A tryptophan on a β-strand, with other hydrophobic residues and charged loops nearby, marked the binding site on a nitroreductase family deazaflavin-dependent oxidoreductase from an Anaerolineales bacterium.

Target sequence: MEQQLDEGLKQDRTIDITTIGRTTGAKRRIEIWFFNIDGRIYITGSPGTRGWYANMLANPKITFHLKCTVRGDIPGRAYPVTDTKERQRVLLAIFDELDGDRDLDMWITRSPLVEVDPCMDKVEIC

Starting binder, a 117-residue nanobody: QVQLQESGGGLVQPGGSLRLSCAASGFVSNILNMRWYRQAPGEEREFVAFINLFDGYTNYADSVKGRFTISRDNGKNTLYLQMNSLKPEDTAVYFCVAKLRGGEESWGQGTQVTVSS

Folding the sequences together gives this model.
Amino acid sequence: MEQQLDEGLKQDRTIDITTIGRTTGAKRRIEIWFFNIDGRIYITGSPGTRGWYANMLANPKITFHLKCTVRGDIPGRAYPVTDTKERQRVLLAIFDELDGDRDLDMWITRSPLVEVDPCMDKVEIC
Amino acid sequence: QVQLQESGGGLVQPGGSLRLSCAASGFVSNILNMRWYRQAPGEEREFVAFINLFDGYTNYADSVKGRFTISRDNGKNTLYLQMNSLKPEDTAVYFCVAKLRGGEESWGQGTQVTVSS
Repeated sequence: MEQQLDEGLKQDRTIDITTIGRTTGAKRRIEIWFFNIDGRIYITGSPGTRGWYANMLANPKITFHLKCTVRGDIPGRAYPVTDTKERQRVLLAIFDELDGDRDLDMWITRSPLVEVDPCMDKVEIC
Repeated sequence: QVQLQESGGGLVQPGGSLRLSCAASGFVSNILNMRWYRQAPGEEREFVAFINLFDGYTNYADSVKGRFTISRDNGKNTLYLQMNSLKPEDTAVYFCVAKLRGGEESWGQGTQVTVSS
């Protein structure tokens, strides 16, 4: 079970996540992509505001709902990536996985970017 | 494990318009990006248009830029190519292509577009 979930975090791309609504406190489930960069899990989006990002800033507890290669729910904790050099390094690695030519400066300054720490063994840490 | 079926091809006069559709079925959540290619008789396949499913980034071959528009529906299961101001040199079989996680590609059977008087 745990080993299969770890495999899903390495192989999958499309998941659902559940965040806690910033204003309402209600659970919000959405479909999104994640990126595994050197064993670390990231979520990002195009420059601009995102409800899921605002929710994570207010309450970092989330649930990963793996639904492709492996099915399972993993509690996790989101940590915003705010350092410009770190954002650049991570976004460049993400762009390497995506085809096309994107405005790196706009993404560094205006895209939401979080690192997610999945709590595979310990629910209370998340 | 993704199947693609193109439709919307046909015969049209120069200056006319066509809209191609590509219906995707099977394990569609594995699709990373989708493309249109075309192939005229005796020629190699030629890139036409690209869309990334993560952020909607699009790119076009110079020969079709400003005339063709790639898009997809809200359900993420159908890819479109709107072709305006068609020219005889646009005559080809048009293929829908999906790039899957893991690098594998899935190709449709193609739909014929003929631009002629």

Residues were numbered sequentially along each chain, without an antibody scheme. All structures and the effects of all changes were computed rather than measured.

At the start, binder L32, L53 and F54 gathered around that tryptophan, target W33. Binder D55 and K99 formed salt bridges with target R102 and D99, respectively. Each candidate was made from the best design so far, the baseline, and compared with it.

## Candidate 1: F54W, Y57R, R101T

The binder with F54W, Y57R and R101T was predicted to be a far weaker hit than the baseline. Binder F54 had nestled among target W33, F35, T44, L98 and W107, while Y57 and R101 had hydrogen-bonded to the backbones of two target loops. A bulkier ring may have fitted the hydrophobic patch poorly, but no reliable pose emerged to show the cause. The starting design was retained.

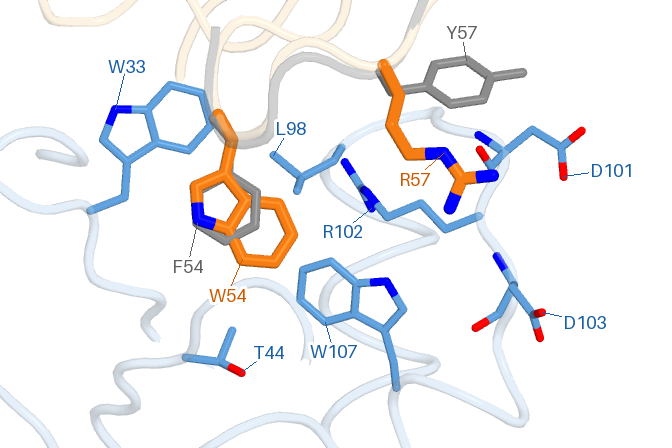
Binder F54W and Y57R near target W33, R102 and W107, with old side chains gray, new ones orange and target residues blue. Only one of the repeated predictions is pictured each time, with dashes for its possible hydrogen bonds; the text counts only contacts that most of the models share.

## Candidate 2: F54I, Y57M

With F54I and Y57M, the binder was expected to bind far less tightly, and both were discarded. They kept CDR2 hydrophobic but removed two aromatic rings, one facing the patch around target W33 and one lying along target G100 to R102. Shape may have mattered beyond hydrophobicity, although the model could not place this candidate with confidence.

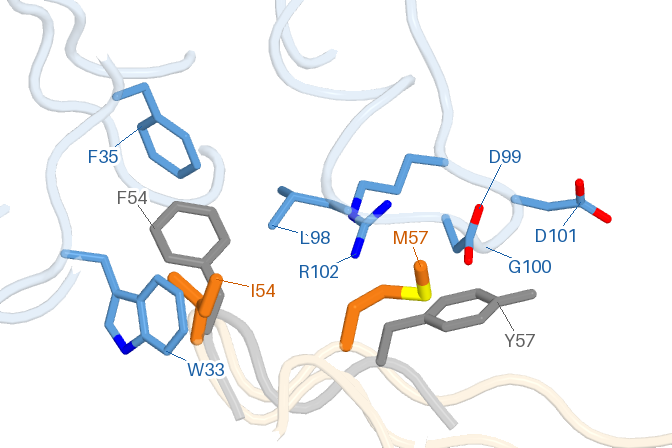
Binder F54I and Y57M with target W33, F35 and L98 to R102.

## Candidate 3: F27W, S29A, F50M, R101K

As a result of F27W, S29A, F50M and R101K, predicted affinity increased, and all four entered the baseline. Binder position 27 shifted its contact from target C68 to T69, and binder A29 kept the backbone hydrogen bond to target T14. Binder M50 gave up the phenylalanine's contact with target D99. Where binder R101 had hydrogen-bonded to the backbone of target K10, Q11 and D12, lysine bonded only to Q11. These contacts did not explain the gain.

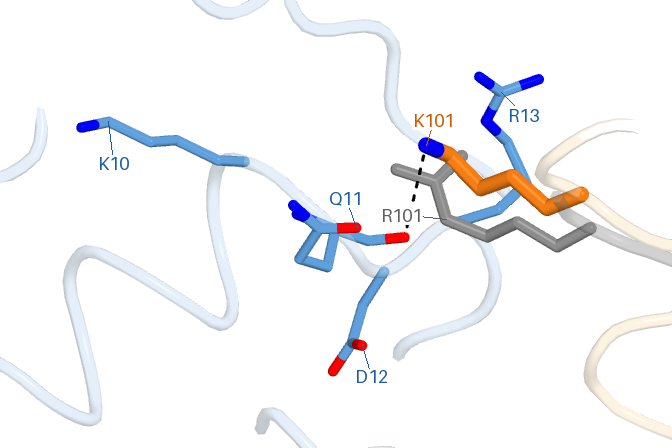
Binder R101K beside target K10 to R13.

## Candidate 4: K101Q

The modelled affinity conferred by K101Q roughly equalled that of the baseline, so lysine stayed. Glutamine removed a positive charge near target R13 and hydrogen-bonded to that residue's backbone instead of Q11's. Elsewhere, binder N52 lost its bond to target L98, and binder D55 lost contact with target W107. Relief from repulsion may have offset those losses.

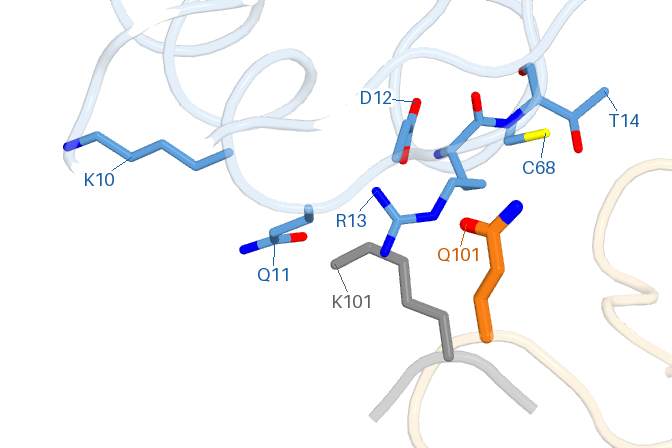
Binder K101Q with target K10 to T14 and C68.

## Candidate 5: W27H, L32I, L53T, Y57S

The binder carrying W27H, L32I, L53T and Y57S was a far weaker predicted hit and was set aside. Both binder leucines had rested against target W33, and their β-branched replacements may have covered its flat ring less well. The residues facing target T69 and G100 to R102 changed too, however, and no dependable pose separated these effects.

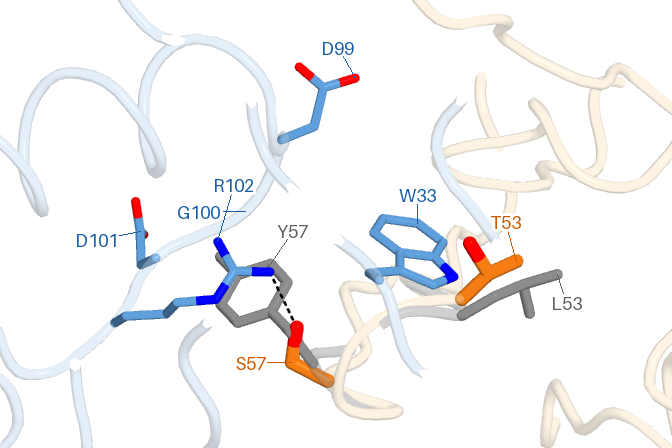
Binder Y57S and L53T with target W33 and D99 to R102.

## Candidate 6: N30R, L32R, L53I

With N30R, L32R and L53I, binding was expected to be far looser, and the baseline stood. Binder N30 had made no lasting contact, whereas both leucines had touched target W33. The new pose was uncertain, but disturbing that hydrophobic cover, or adding positive charge near target R13, could have been costly.

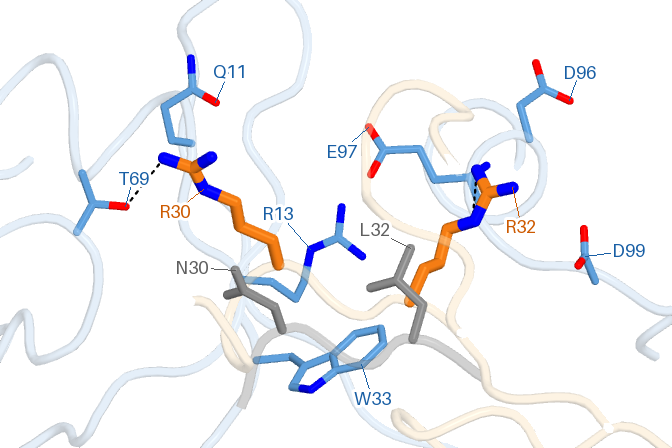
Binder L32R and N30R with target Q11, R13, W33 and E97.

## Candidate 7: L32V, L53P, D55Y, Y57R

Following L32V, L53P, D55Y and Y57R, computed affinity fell sharply, and none was kept. The leucines on target W33 were again replaced. Tyrosine also removed the binder carboxylate paired with target R102, while arginine put a like charge at a position facing it. Any of these might have contributed, since the model settled on no trustworthy arrangement.

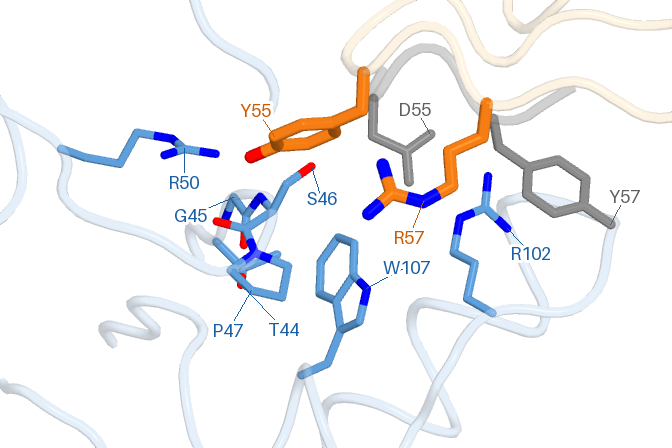
Binder D55Y and Y57R, laid onto the earlier design's pose, with target S46, R102 and W107.

## Candidate 8: W27L, Y57D, K99H, K101E

The predicted affinity conferred by W27L, Y57D, K99H and K101E trailed far behind that of the baseline, which was retained. Histidine, being mostly neutral, was unlikely to preserve the salt bridge from binder K99 to target D99. The two new carboxylates may also have been repelled by a site containing target D12, E97, D99 and D101. No secure pose was available to check either inference.

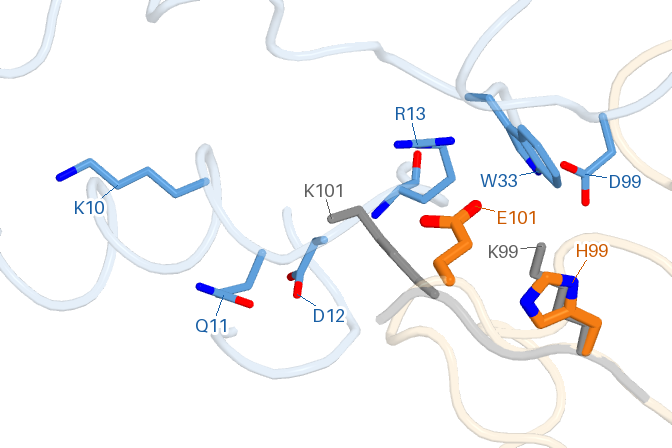
Binder K101E and K99H, laid onto the earlier design's pose, with target K10 to R13 and D99.

## Candidate 9: L32Y, N52L, K101P

The binder with L32Y, N52L and K101P was modelled as a far weaker hit and was dropped. Binder N52 and K101 had hydrogen-bonded to the backbone of target L98 and Q11, which leucine and proline side chains could not do. Tyrosine added bulk at a position facing target W33. With the pose unresolved, the share of each change remained unknown.

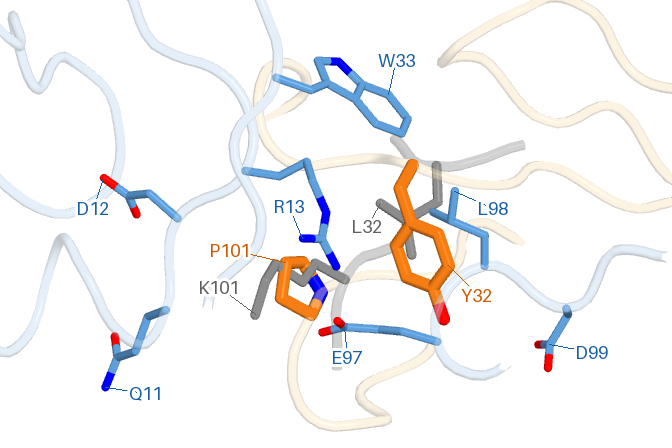
Binder K101P and L32Y with target Q11, R13, W33 and E97.

## Candidate 10: A29S

With A29S alone, the binder was expected to bind far more tightly, and the restored serine joined the baseline. Its backbone bonded to target R13 as well as T14. New hydrogen bonds also linked the backbone of binder I31 to target R13, and binder N33 to the backbone of target L98. Binder K101 gave up its bond to target Q11 and left the like charge of target R13 for a salt bridge with target E97. The gain plausibly came from a better-seated CDR1, since the bonds at position 29 used the main chain and not the hydroxyl.

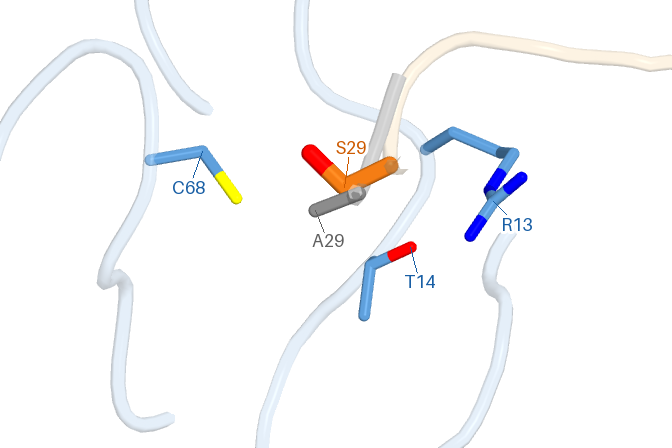
Binder A29S with target R13, T14 and C68.

## Candidate 11: V28I, N52S, D55E

As a result of V28I, N52S and D55E, predicted affinity rose, and all three were carried forward. Binder I28, like the valine, only grazed target R13. Position 52 traded a hydrogen bond to the backbone of target L98 for one to target R102. Binder E55 kept the salt bridge to that arginine and also lay against target S46 and W107, probably helped by its extra methylene. The contacts pointed to the CDR2 pair, though neither change was tested alone.

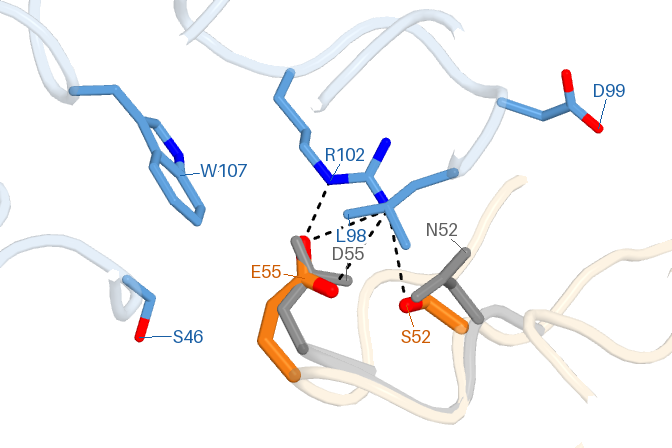
Binder D55E and N52S with target S46, L98, R102 and W107.

## Candidate 12: K99R

The computed affinity conferred by K99R about matched that of the baseline, and lysine remained. Arginine preserved the salt bridge with target D99, but lost lysine's packing against it and the hydrogen bond to the backbone of target E97. Charge pairing appeared to matter more than the shape of the cation.

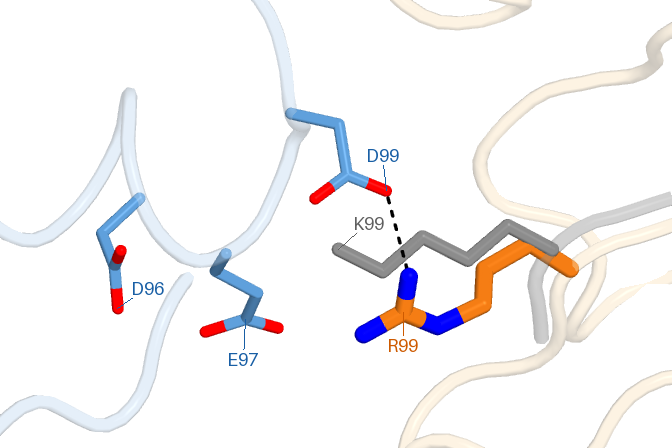
Binder K99R with target D96, E97 and D99.

## Candidate 13: N33T, E55S, Y57H

The binder bearing N33T, E55S and Y57H was predicted to be a far weaker hit and was not kept. Binder N33 had hydrogen-bonded to target L98 and D99, while binder E55 and Y57 had both met target R102. Threonine may have lacked asparagine's reach, and serine could not form a salt bridge, but the pose was too uncertain to assign a cause.

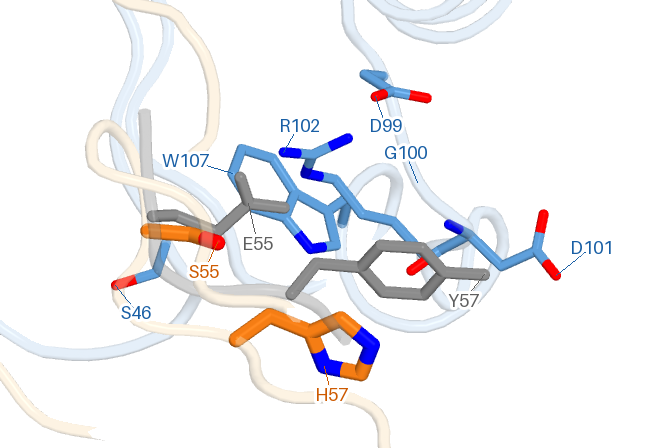
Binder Y57H and E55S with target S46, D99 to R102 and W107.

## Candidate 14: S29W

With S29W, the binder was expected to bind about as tightly, so serine stayed. Tryptophan retained the backbone hydrogen bond to target R13 and added contact with target C68, to no evident benefit. Tolerance of so large a ring suggested that this position worked mainly through its backbone.

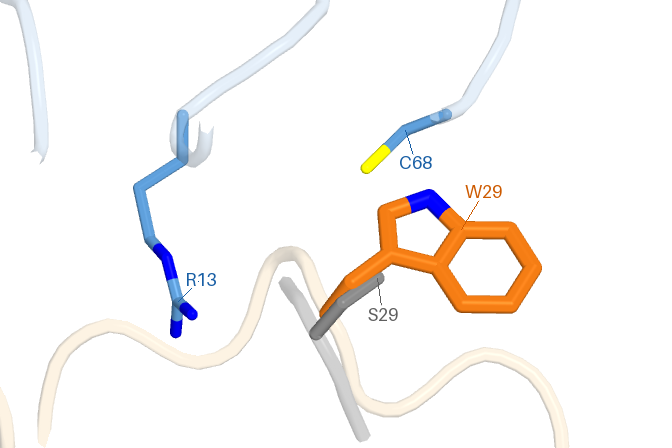
Binder S29W with target R13 and C68.

## Candidate 15: N30S, Y57S

After N30S and Y57S, modelled affinity increased, and the pair entered the baseline. Binder position 30 remained peripheral. Binder Y57 had covered target G100 to R102 and bonded to the backbone of target D101, whereas serine only brushed R102. Binder N59 took over that hydrogen bond and, with binder M50, closed against target G100, although binder K101 lost contact with target D12 and R13. Removing the ring may have let its neighbours approach the loop, but Y57S was not isolated from N30S.

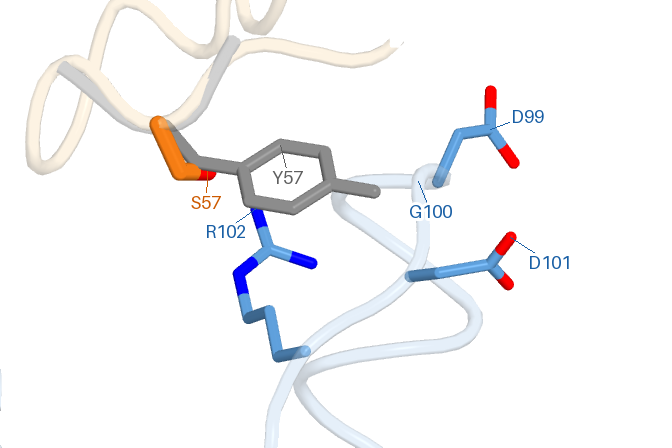
Binder Y57S beside target D99 to R102.

## Candidate 16: S52K, N59H

The predicted affinity conferred by S52K and N59H fell far short of the baseline's, and both were rejected. Binder S52 had hydrogen-bonded to target R102, and lysine set a like charge beside that arginine. It took over the contacts with target G100 and D101, while binder H59 made no stable contact. Binder S29, I31 and L32 all lost their hold on target R13, suggesting that a mismatch in CDR2 had unsettled CDR1 as well.

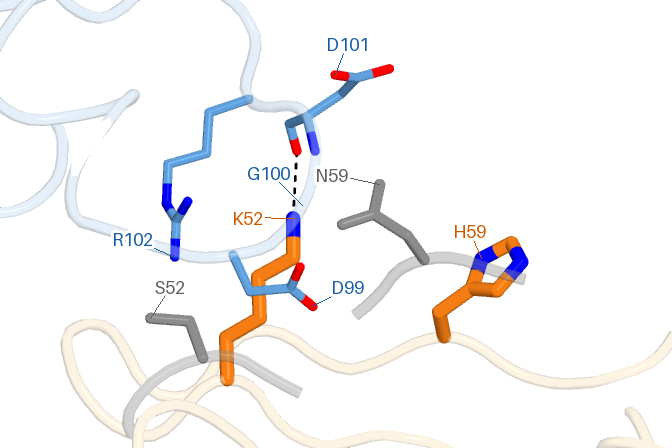
Binder S52K and N59H with target D99 to R102.

## What the target favored

Candidate 15 was the best design overall, with a confidently modelled interface and far stronger predicted binding than the start. It carried F27W, V28I, N30S, F50M, N52S, D55E, Y57S and R101K.

Final sequence: QVQLQESGGGLVQPGGSLRLSCAASGWISSILNMRWYRQAPGEEREFVAMISLFEGSTNYADSVKGRFTISRDNGKNTLYLQMNSLKPEDTAVYFCVAKLKGGEESWGQGTQVTVSS

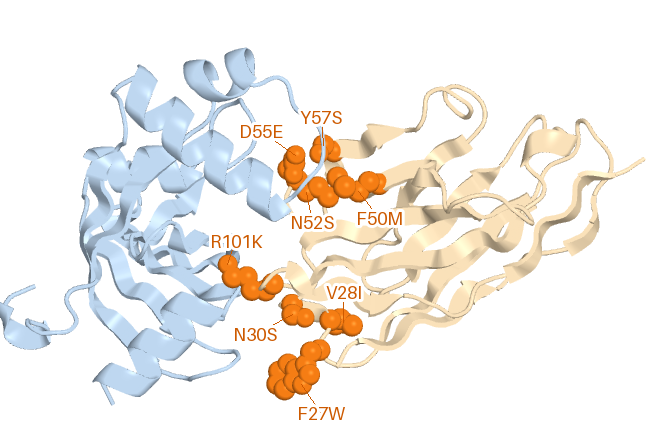
The whole final complex, with the target pale blue, the binder pale orange and side chains that differ from the start as orange spheres.

The predictions favored a hydrophobic centre, with binder L32 and L53 against target W33 and binder F54 reaching on to target F35, L98 and W107. Every candidate that altered this trio fared far worse, though always with several changes at once.

Around that centre, they favored polar groups matched to the target's loops. Target R102 was served by a small hydrogen-bonding residue at binder position 52 and an acid at 55. Target D99 took binder N33 and either lysine or arginine at binder position 99, while target E97 paired with binder K101. Binder M50 and N59 met the loop at target G100, with room for a small serine at binder position 57. Target R13 was held by the backbone of binder S29 and I31. At position 29, serine did far better than alanine and, later, about as well as tryptophan.

The changes to avoid, as far as combined changes could show, were reshaping the hydrophobic trio, placing positive charge beside target R102, and making the binder more acidic opposite target E97 to D101.